Engineer: How does a nanobody hold a surface where aromatic and aliphatic side chains lie among charged groups and exposed backbone? It has to cover the greasy parts without leaving polar atoms buried and unpaired. The target is a bacterial methylated-DNA--[protein]-cysteine S-methyltransferase.

Target sequence: MNQKIFQIPNFHFYFRILFNQDKLYELTFSEKKSVLIDRQLSLKIINNTRSKFGKEVKNQLSAYFNQKLTSFDIKTHYEGSEFSKKVFNEISAIPYGKTLSYKALAEKIKEPKSARAVGRASGSNKVPIIIPCHRVVGSKGELVGYSGGGGLLFKSYLQLLEKK

Starting nanobody: QVQLQESGGGLVQPGGSLRLSCSASGSTSSINFMGWYRQALGKQRELVANIASGGIALYIDSVKGRFTISRDNAKNMVYLQMNSLKPEDTAVYFCNALSLLGGGGFGSAGYWGQGTQVTVSS

The predicted pose of the binder on its target:
Amino acid sequence: MNQKIFQIPNFHFYFRILFNQDKLYELTFSEKKSVLIDRQLSLKIINNTRSKFGKEVKNQLSAYFNQKLTSFDIKTHYEGSEFSKKVFNEISAIPYGKTLSYKALAEKIKEPKSARAVGRASGSNKVPIIIPCHRVVGSKGELVGYSGGGGLLFKSYLQLLEKK
Amino acid sequence: QVQLQESGGGLVQPGGSLRLSCSASGSTSSINFMGWYRQALGKQRELVANIASGGIALYIDSVKGRFTISRDNAKNMVYLQMNSLKPEDTAVYFCNALSLLGGGGFGSAGYWGQGTQVTVSS
Repeated sequence: MNQKIFQIPNFHFYFRILFNQDKLYELTFSEKKSVLIDRQLSLKIINNTRSKFGKEVKNQLSAYFNQKLTSFDIKTHYEGSEFSKKVFNEISAIPYGKTLSYKALAEKIKEPKSARAVGRASGSNKVPIIIPCHRVVGSKGELVGYSGGGGLLFKSYLQLLEKK
Repeated sequence: QVQLQESGGGLVQPGGSLRLSCSASGSTSSINFMGWYRQALGKQRELVANIASGGIALYIDSVKGRFTISRDNAKNMVYLQMNSLKPEDTAVYFCNALSLLGGGGFGSAGYWGQGTQVTVSS
């Protein structure tokens, strides 16, 4: 399993990606590089800054934040339930600059009574931004989980970034 | 921590202009995003404009071409020039700073000013 930590142009925060030769497993980010290093698991993880796949992920993230990319072409890996996989597939189908409610998402996967479970599956997303959970909203279009922290604010930023 | 102080609100006629200012103090070196939110009476607070540390500015559709956000990183200042004001722009305007401190995706810290009233009325 490989990792890469990097910055993108015009921003003062770091991304960490966890990947094999052709699939992305995790995407995390922080303004402090040390916080990302401290998240290493007991699994053997190799720093790989020269991987073609890792460079491609960096390039697409750079293009996205600079408003030059509207769709990611990056394979992702998920080792969870088939329900969560269905949720992530439908999230990935939400077009750039558009949103979908948790209720509508539950209906699209033919689980209309499962909006809360859809919300939980969406929150387990290990590859945010690339799997665009920021495009999922509450039933009246409101952002869910608002707090004094920046999680909801960053979700708002990503939605605005896509309204170019 | 970061402290934000707004100024420049007031009463203005439709078609008029106002310039809002926000000074940031404290631990400002890690702030990636600064912006303006507004809250009209009886409505939820909404993002109006945002500017990244590298100068990329974003706006909601209803203010594009009328509002300009700018940032002076050396002075830790953010400005919102509001032209061609409409009654719909009446709200309390809040300065916001967003710092991406946490790991694990959407971990972050948000900082707010106390708000400044903008009233657009004939």

Analyst: Every structure and binding outcome here is computed, not measured. Numbering runs sequentially along each chain, with no antibody scheme. Each design is compared with the template, the best design so far, and all mutations are in the binder.

Engineer: What verdict would you give p.Phe33Arg, in CDR1?

Analyst: Strongly unfavourable; predicted binding falls sharply. Phe33 sits among target Phe11, Phe13, Phe154 and Tyr157, while the arginine variant yields no reliable model of the complex. A charge is probably a poor substitute for a ring in that aromatic cluster.

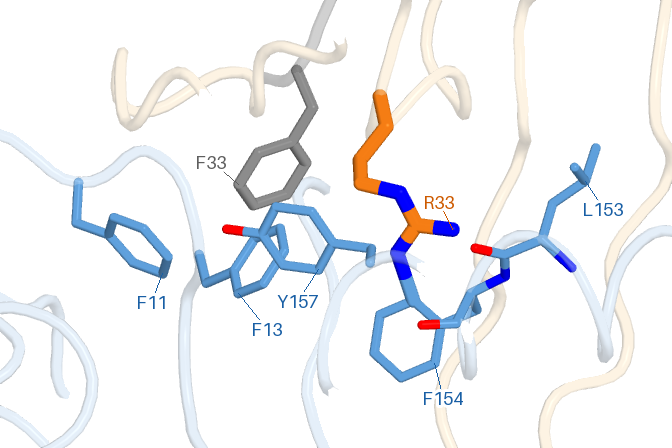
The p.Phe33Arg site with target Phe11, Phe13, Phe154 and Tyr157, showing the old side chain in gray, the new in orange and target residues in blue. Throughout, dashed lines are the polar contacts of just the one model drawn; the description keeps to bonds found in a majority of the models.

Engineer: Would p.Asn32Ser, next door, loosen the grip?

Analyst: No, the modelled grip tightens, and this becomes the template. Asn32 touches target His12 and Phe13 and hydrogen-bonds to Glu31 and the His12 backbone. Serine keeps only the Glu31 bond. The smaller residue may fit more easily, but the contacts don't explain the gain.

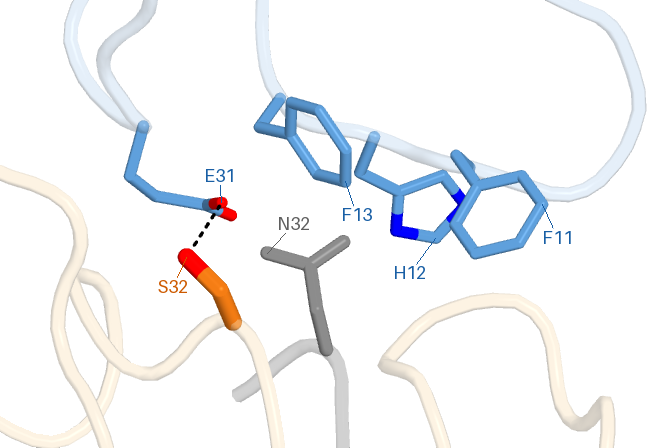
The p.Asn32Ser site with target His12, Phe13 and Glu31.

Engineer: Tell me if p.Leu101Phe, in CDR3, compromises binding.

Analyst: No, predicted binding is about the same, so the template stays. Leucine grazes target Ser30 and Val35, and phenylalanine grazes Phe29 and Ser30. Neither appears buried enough to matter much.

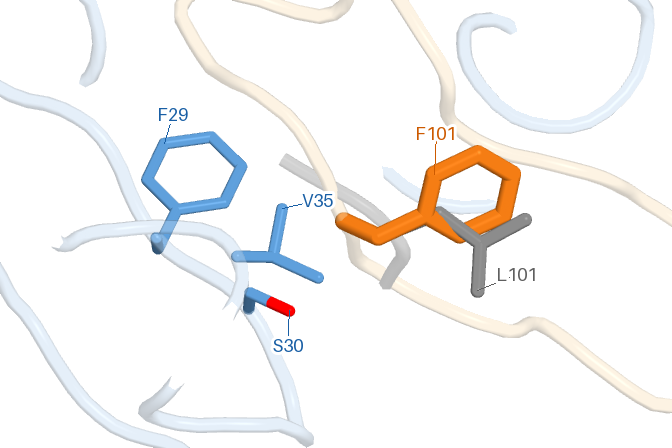
The p.Leu101Phe site with target Phe29, Ser30 and Val35.

Engineer: Does p.Leu100Trp affect binding?

Analyst: It seems to: predicted binding weakens drastically. Leu100 in CDR3 nestles against target Phe13, Phe29, Ser30 and Phe154, and its backbone hydrogen-bonds to Ser30 and Glu31. With tryptophan, no dependable binding arrangement emerges, perhaps because the double ring is too large.

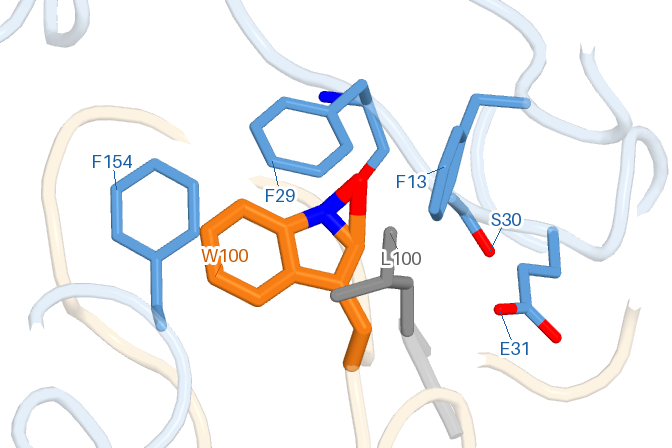
The p.Leu100Trp site with target Phe13, Phe29 and Phe154.

Engineer: How would you judge p.Leu100Val?

Analyst: Very unfavourable; computed binding drops steeply. Of leucine's contacts, valine retains only target Phe29, and the backbone bonds disappear. Binder Ala52 also loses target Phe11. Valine is probably too short to fill the space.

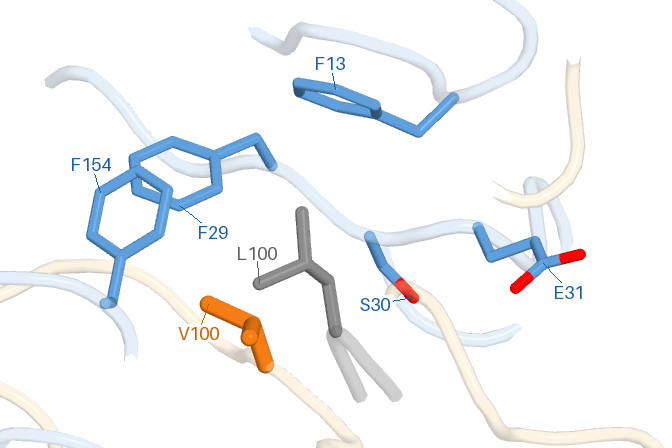
The p.Leu100Val site with target Phe13, Phe29, Glu31 and Phe154.

Engineer: Would p.Leu58Ile + p.Leu98Ile + p.Leu100Ile cost any grip?

Analyst: Yes, the predicted grip loosens greatly. Ile58 in CDR2 still meets target Tyr157, Leu160 and Leu161, and Ile100 keeps leucine's contacts. Ile98 in CDR3 holds target Leu153 but loses Gly150 and Phe154. Branching nearer the backbone may spoil the fit, though no single mutation can be blamed.

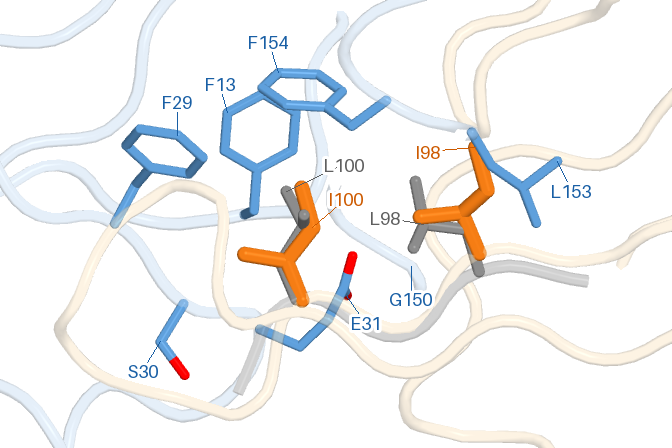
The p.Leu98Ile + p.Leu100Ile sites with target Phe13, Phe29, Gly150, Leu153 and Phe154.

Engineer: Does p.Ile56Phe, in CDR2, compromise binding?

Analyst: It doesn't; it strengthens predicted binding and is carried forward. Isoleucine rests against target Asn10 and Phe11. Phenylalanine keeps both and extends to Asn66 and Gln67, suggesting that its broad, flat ring covers surface isoleucine cannot reach.

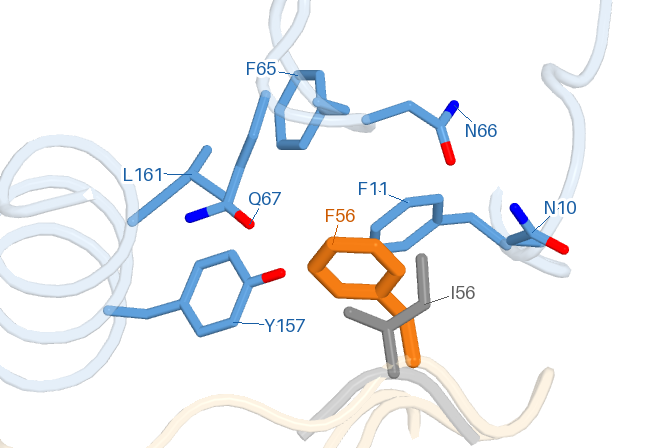
The p.Ile56Phe site with target Asn10, Phe11, Asn66 and Gln67.

Engineer: Does p.Ser30Arg, in CDR1, make a difference?

Analyst: It doesn't appear to in the predictions, and the template stands. Binder Ser30 only brushes target Glu31, while arginine lies against it. Opposite charges can attract, but water may screen them at this edge of the interface.

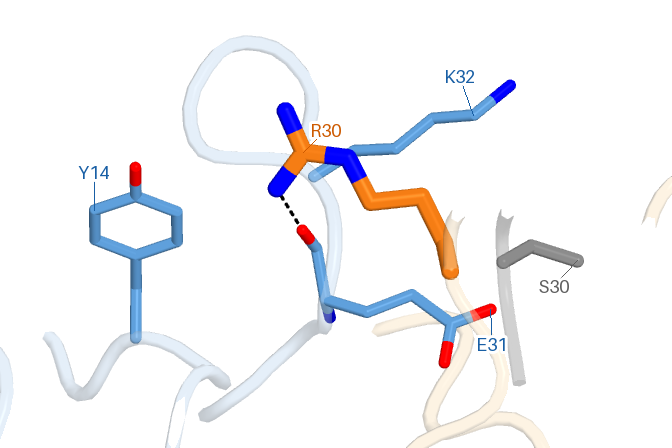
The p.Ser30Arg site with target Glu31 and Lys32.

Engineer: What is your verdict on p.Gly54His, in CDR2?

Analyst: Highly unfavourable; modelled binding goes far down. Glycine skims target Asn10 and His12. Histidine contacts Asn10 and Phe11 and hydrogen-bonds to the Asn10 backbone, and binder Leu47 gains target Ser156. However, binder Ala52 and Phe56 both lose target Phe11, and Phe56 loses Asn66. The added side chain seems to displace its neighbours.

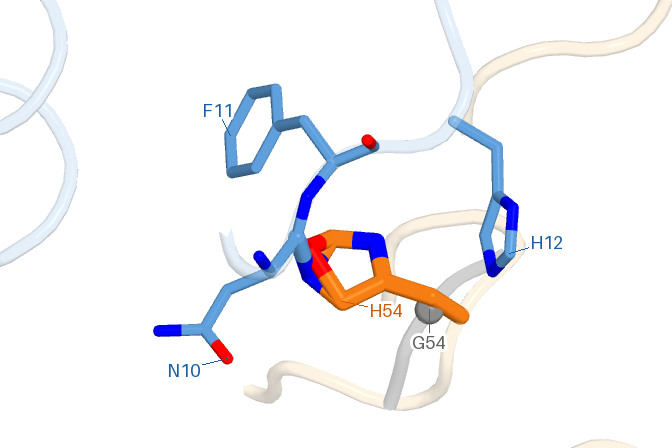
The p.Gly54His site with target Asn10, Phe11 and His12.

Engineer: If p.Phe56Arg were made, would the binder lose grip?

Analyst: Yes, it is expected to lose a great deal. The ring's contacts with target Asn10, Phe11, Asn66 and Gln67 give way to a hydrogen bond with Gln67. Binder Leu47 picks up target Ser156, but neither gain apparently repays the lost packing.

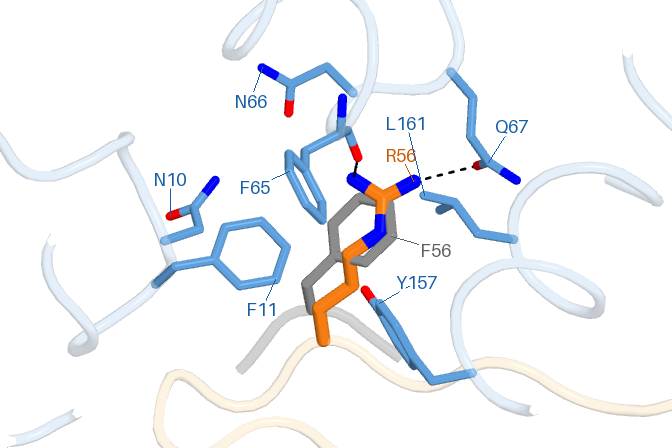
The p.Phe56Arg site with target Asn10, Phe11, Asn66 and Gln67.

Engineer: Tell me if p.Phe56His compromises binding.

Analyst: Yes, predicted binding suffers, though less than with arginine. Histidine gives up phenylalanine's contacts and merely grazes target Phe65, Tyr157 and Leu161. A smaller, more polar ring seems insufficient here.

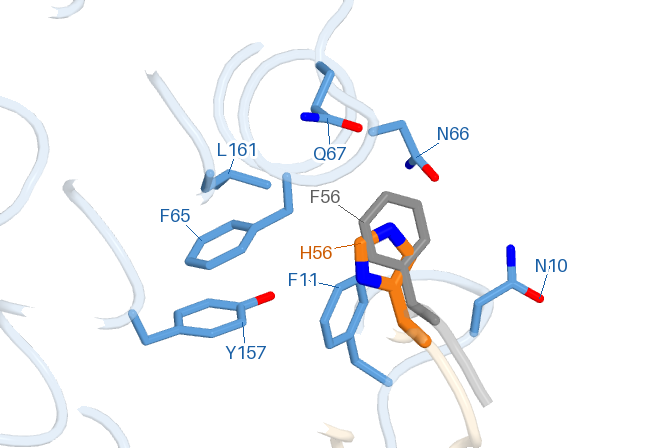
The p.Phe56His site with target Phe11, Phe65, Tyr157 and Leu161.

Engineer: Does p.Gly54Leu change how well it binds?

Analyst: It seems to: computed binding weakens. Leucine presses against target Asn10, Phe11 and His12, where glycine makes little contact. As with histidine at 54, binder Leu47 gains target Ser156 while binder Phe56 loses target Asn66. Both results suggest that bulk here disturbs the loop's seating.

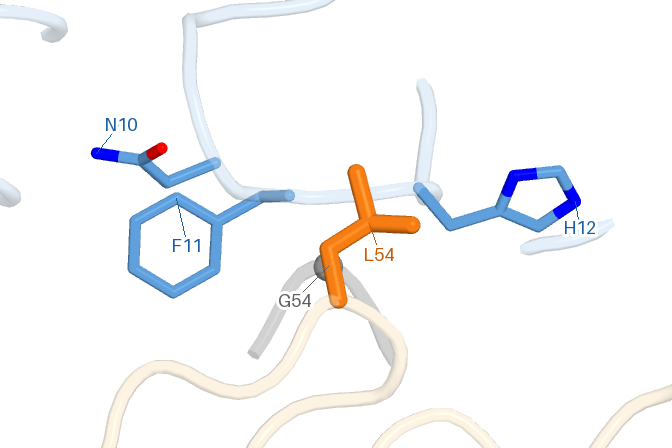
The p.Gly54Leu site with target Asn10, Phe11 and His12.

Engineer: How do you rate p.Gly105Trp, in CDR3?

Analyst: Favourable; predicted binding goes up, giving a new template. Glycine hardly reaches target Phe29, Gly151 and Phe154. Tryptophan lies against all of them, plus Pro128, Cys133, Lys155 and Leu158, apparently filling a vacant, largely nonpolar hollow. Binder Leu100 gains packing with target Glu31, and the binder's Gly104 backbone bonds to target Thr28, although binder Asn96 loses target Leu153.

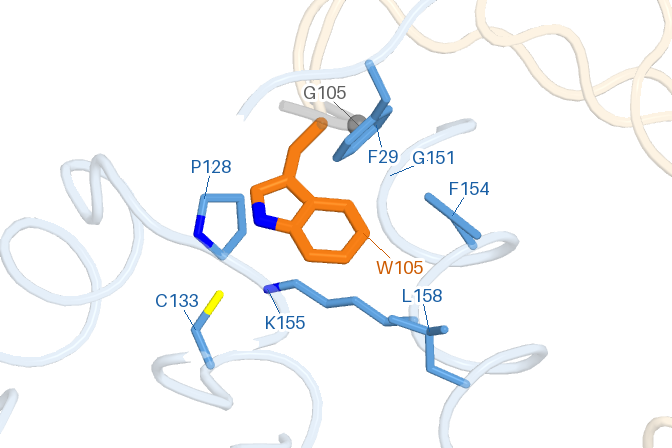
The p.Gly105Trp site with target Phe29, Pro128, Cys133, Phe154 and Leu158.

Engineer: Would p.Gly110Ala, further along CDR3, loosen the hold?

Analyst: Yes, the modelled hold loosens. Glycine lightly touches target Gly149, Gly150 and Leu153, and alanine settles against Leu153. Elsewhere, binder Phe56 loses target Asn10, and binder Leu100 shifts its packing from target Glu31 to Ser30, with altered backbone bonding. Even a methyl group may nudge the binder out of position.

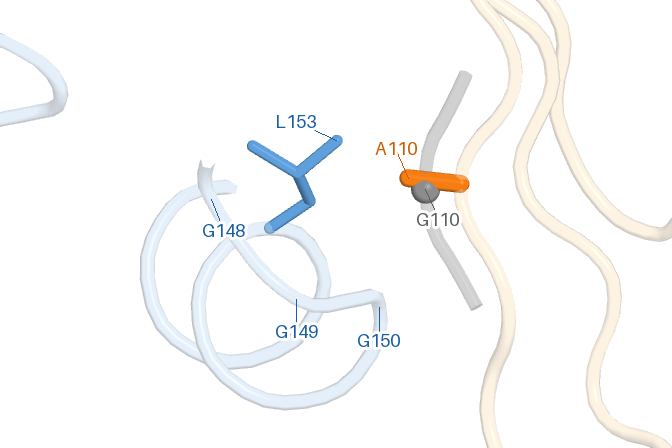
The p.Gly110Ala site with target Gly149, Gly150 and Leu153.

Engineer: Is binding compromised by p.Ser30Gly + p.Gly102Thr + p.Gly104Leu?

Analyst: Yes, it is predicted to weaken. Binder positions 30 and 102 make only glancing contact before and after. Gly104 in CDR3 has backbone bonds to target Thr28 and Phe29, whereas leucine just brushes Arg39. Binder Ser53 also loses its bond to target His12, and binder Trp105 loses target Gly151. Glycine may permit the bend needed at 104, but the mutations' effects can't be separated.

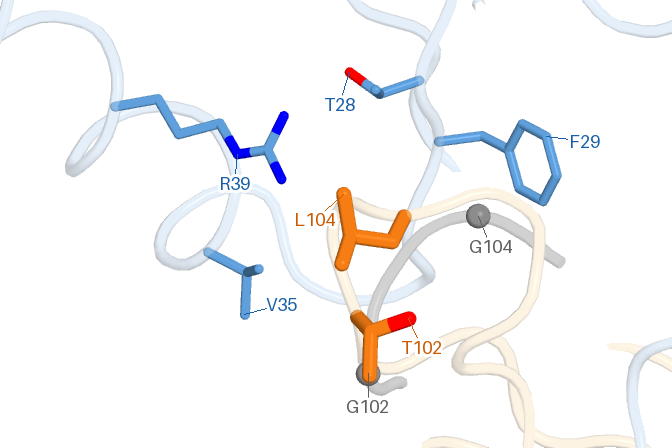
The p.Gly102Thr + p.Gly104Leu sites with target Thr28, Phe29, Val35 and Arg39.

Engineer: Does p.Leu100Tyr have any effect?

Analyst: It seems to: predicted binding is far weaker. Leucine now lies against target Phe13, Phe29, Glu31 and Phe154, but tyrosine gives no trustworthy complex. Its length, or a buried hydroxyl lacking a partner, could be responsible.

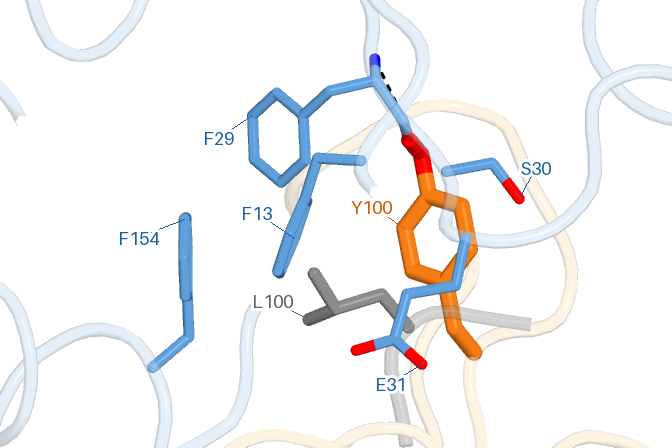
The p.Leu100Tyr site with target Phe13, Phe29, Glu31 and Phe154.

Engineer: What verdict does p.Ser99Pro get?

Analyst: Strongly unfavourable; expected binding drops sharply, with no credible bound structure. Ser99 in CDR3 scarcely touches target Glu31, so lost contact explains little. Proline restricts the backbone and removes its amide hydrogen, which may misplace neighbouring binder Leu100.

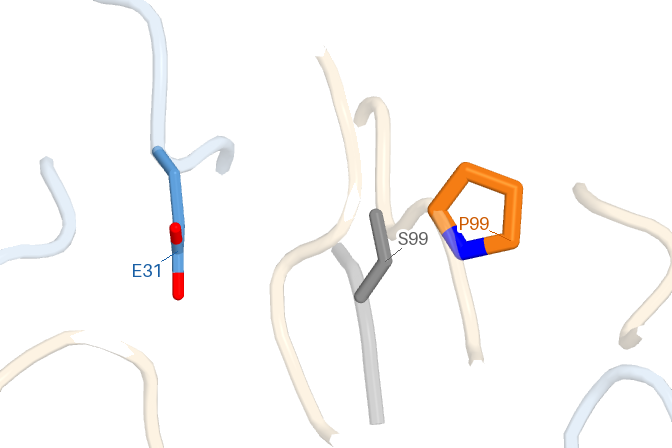
The p.Ser99Pro site with target Glu31.

Engineer: Would p.Ser30Ala + p.Leu98Ile + p.Leu100Phe lose grip?

Analyst: No, the predicted grip tightens, and all three are kept. Binder Ala30, like serine, only skims target Glu31. Ile98 retains target Leu153 and Phe154 but loses Gly150. Phe100 gives up target Phe13 while keeping Phe29, Glu31, Phe154 and its backbone bonds to Ser30 and Glu31. Binder Ser32 now meets target Phe13, and binder Trp105 loses target Phe29 but bonds to the Gly151 backbone.

No mutation can take sole credit. Still, the result suggests that position 100 accepts a ring without tyrosine's hydroxyl, and that Ile98 is tolerable in some combinations.

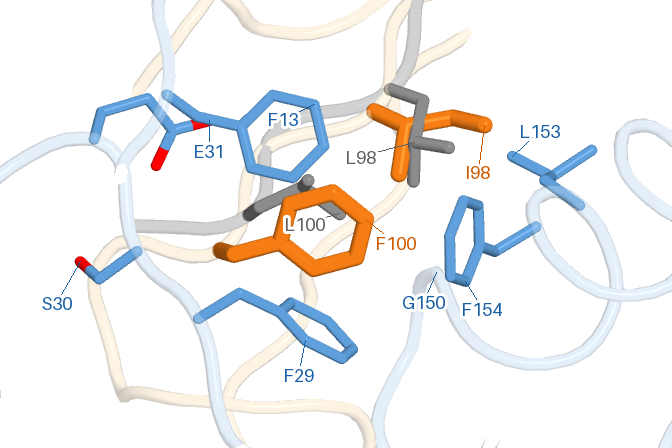
The p.Leu98Ile + p.Leu100Phe sites with target Phe13, Phe29, Glu31, Leu153 and Phe154.

Engineer: Which design comes out best overall?

Analyst: That one, carrying p.Ser30Ala + p.Asn32Ser + p.Ile56Phe + p.Leu98Ile + p.Leu100Phe + p.Gly105Trp. It is predicted to bind far better than the start, with a confidently modelled interface.

Final nanobody: QVQLQESGGGLVQPGGSLRLSCSASGSTSAISFMGWYRQALGKQRELVANIASGGFALYIDSVKGRFTISRDNAKNMVYLQMNSLKPEDTAVYFCNAISFLGGGWFGSAGYWGQGTQVTVSS

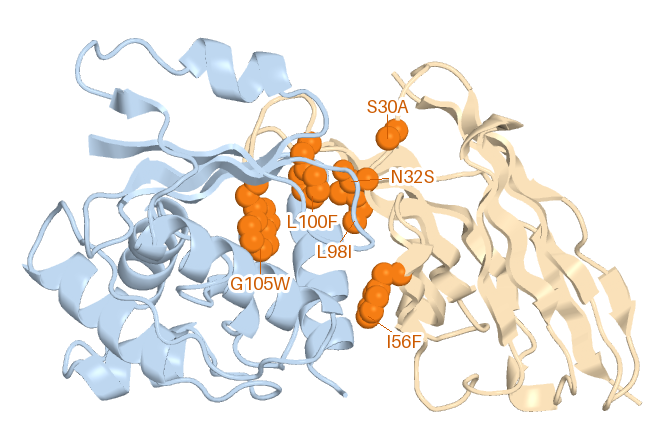
The whole final complex, with the target pale blue, the binder pale orange and side chains that differ from the start as orange spheres.

Engineer: So what does this target want from a binder?

Analyst: The predictions favour well-fitted hydrophobic side chains. Binder Phe33 occupies the target's aromatic cluster, Phe56 covers the patch from target Phe11 to Gln67, and Trp105 fills the hollow by target Pro128, Phe154 and Leu158. Position 100 suits leucine or, in the final combination, phenylalanine. Aliphatic residues at 58 and 98 cover the target helix bearing Leu153, Tyr157 and Leu160.

Around these, the models favour serine at binder position 32, glycine at 54 and 110, and probably glycine at 104, with the CDR3 backbone free to bond to the target from Thr28 to Glu31. Binder positions 30 and 101 look tolerant. The predictions argue against arginine at 33 or 56, histidine at 56, proline at 99, and valine, tyrosine or tryptophan at 100. Added bulk looks most useful where it fills empty space without displacing neighbouring contacts.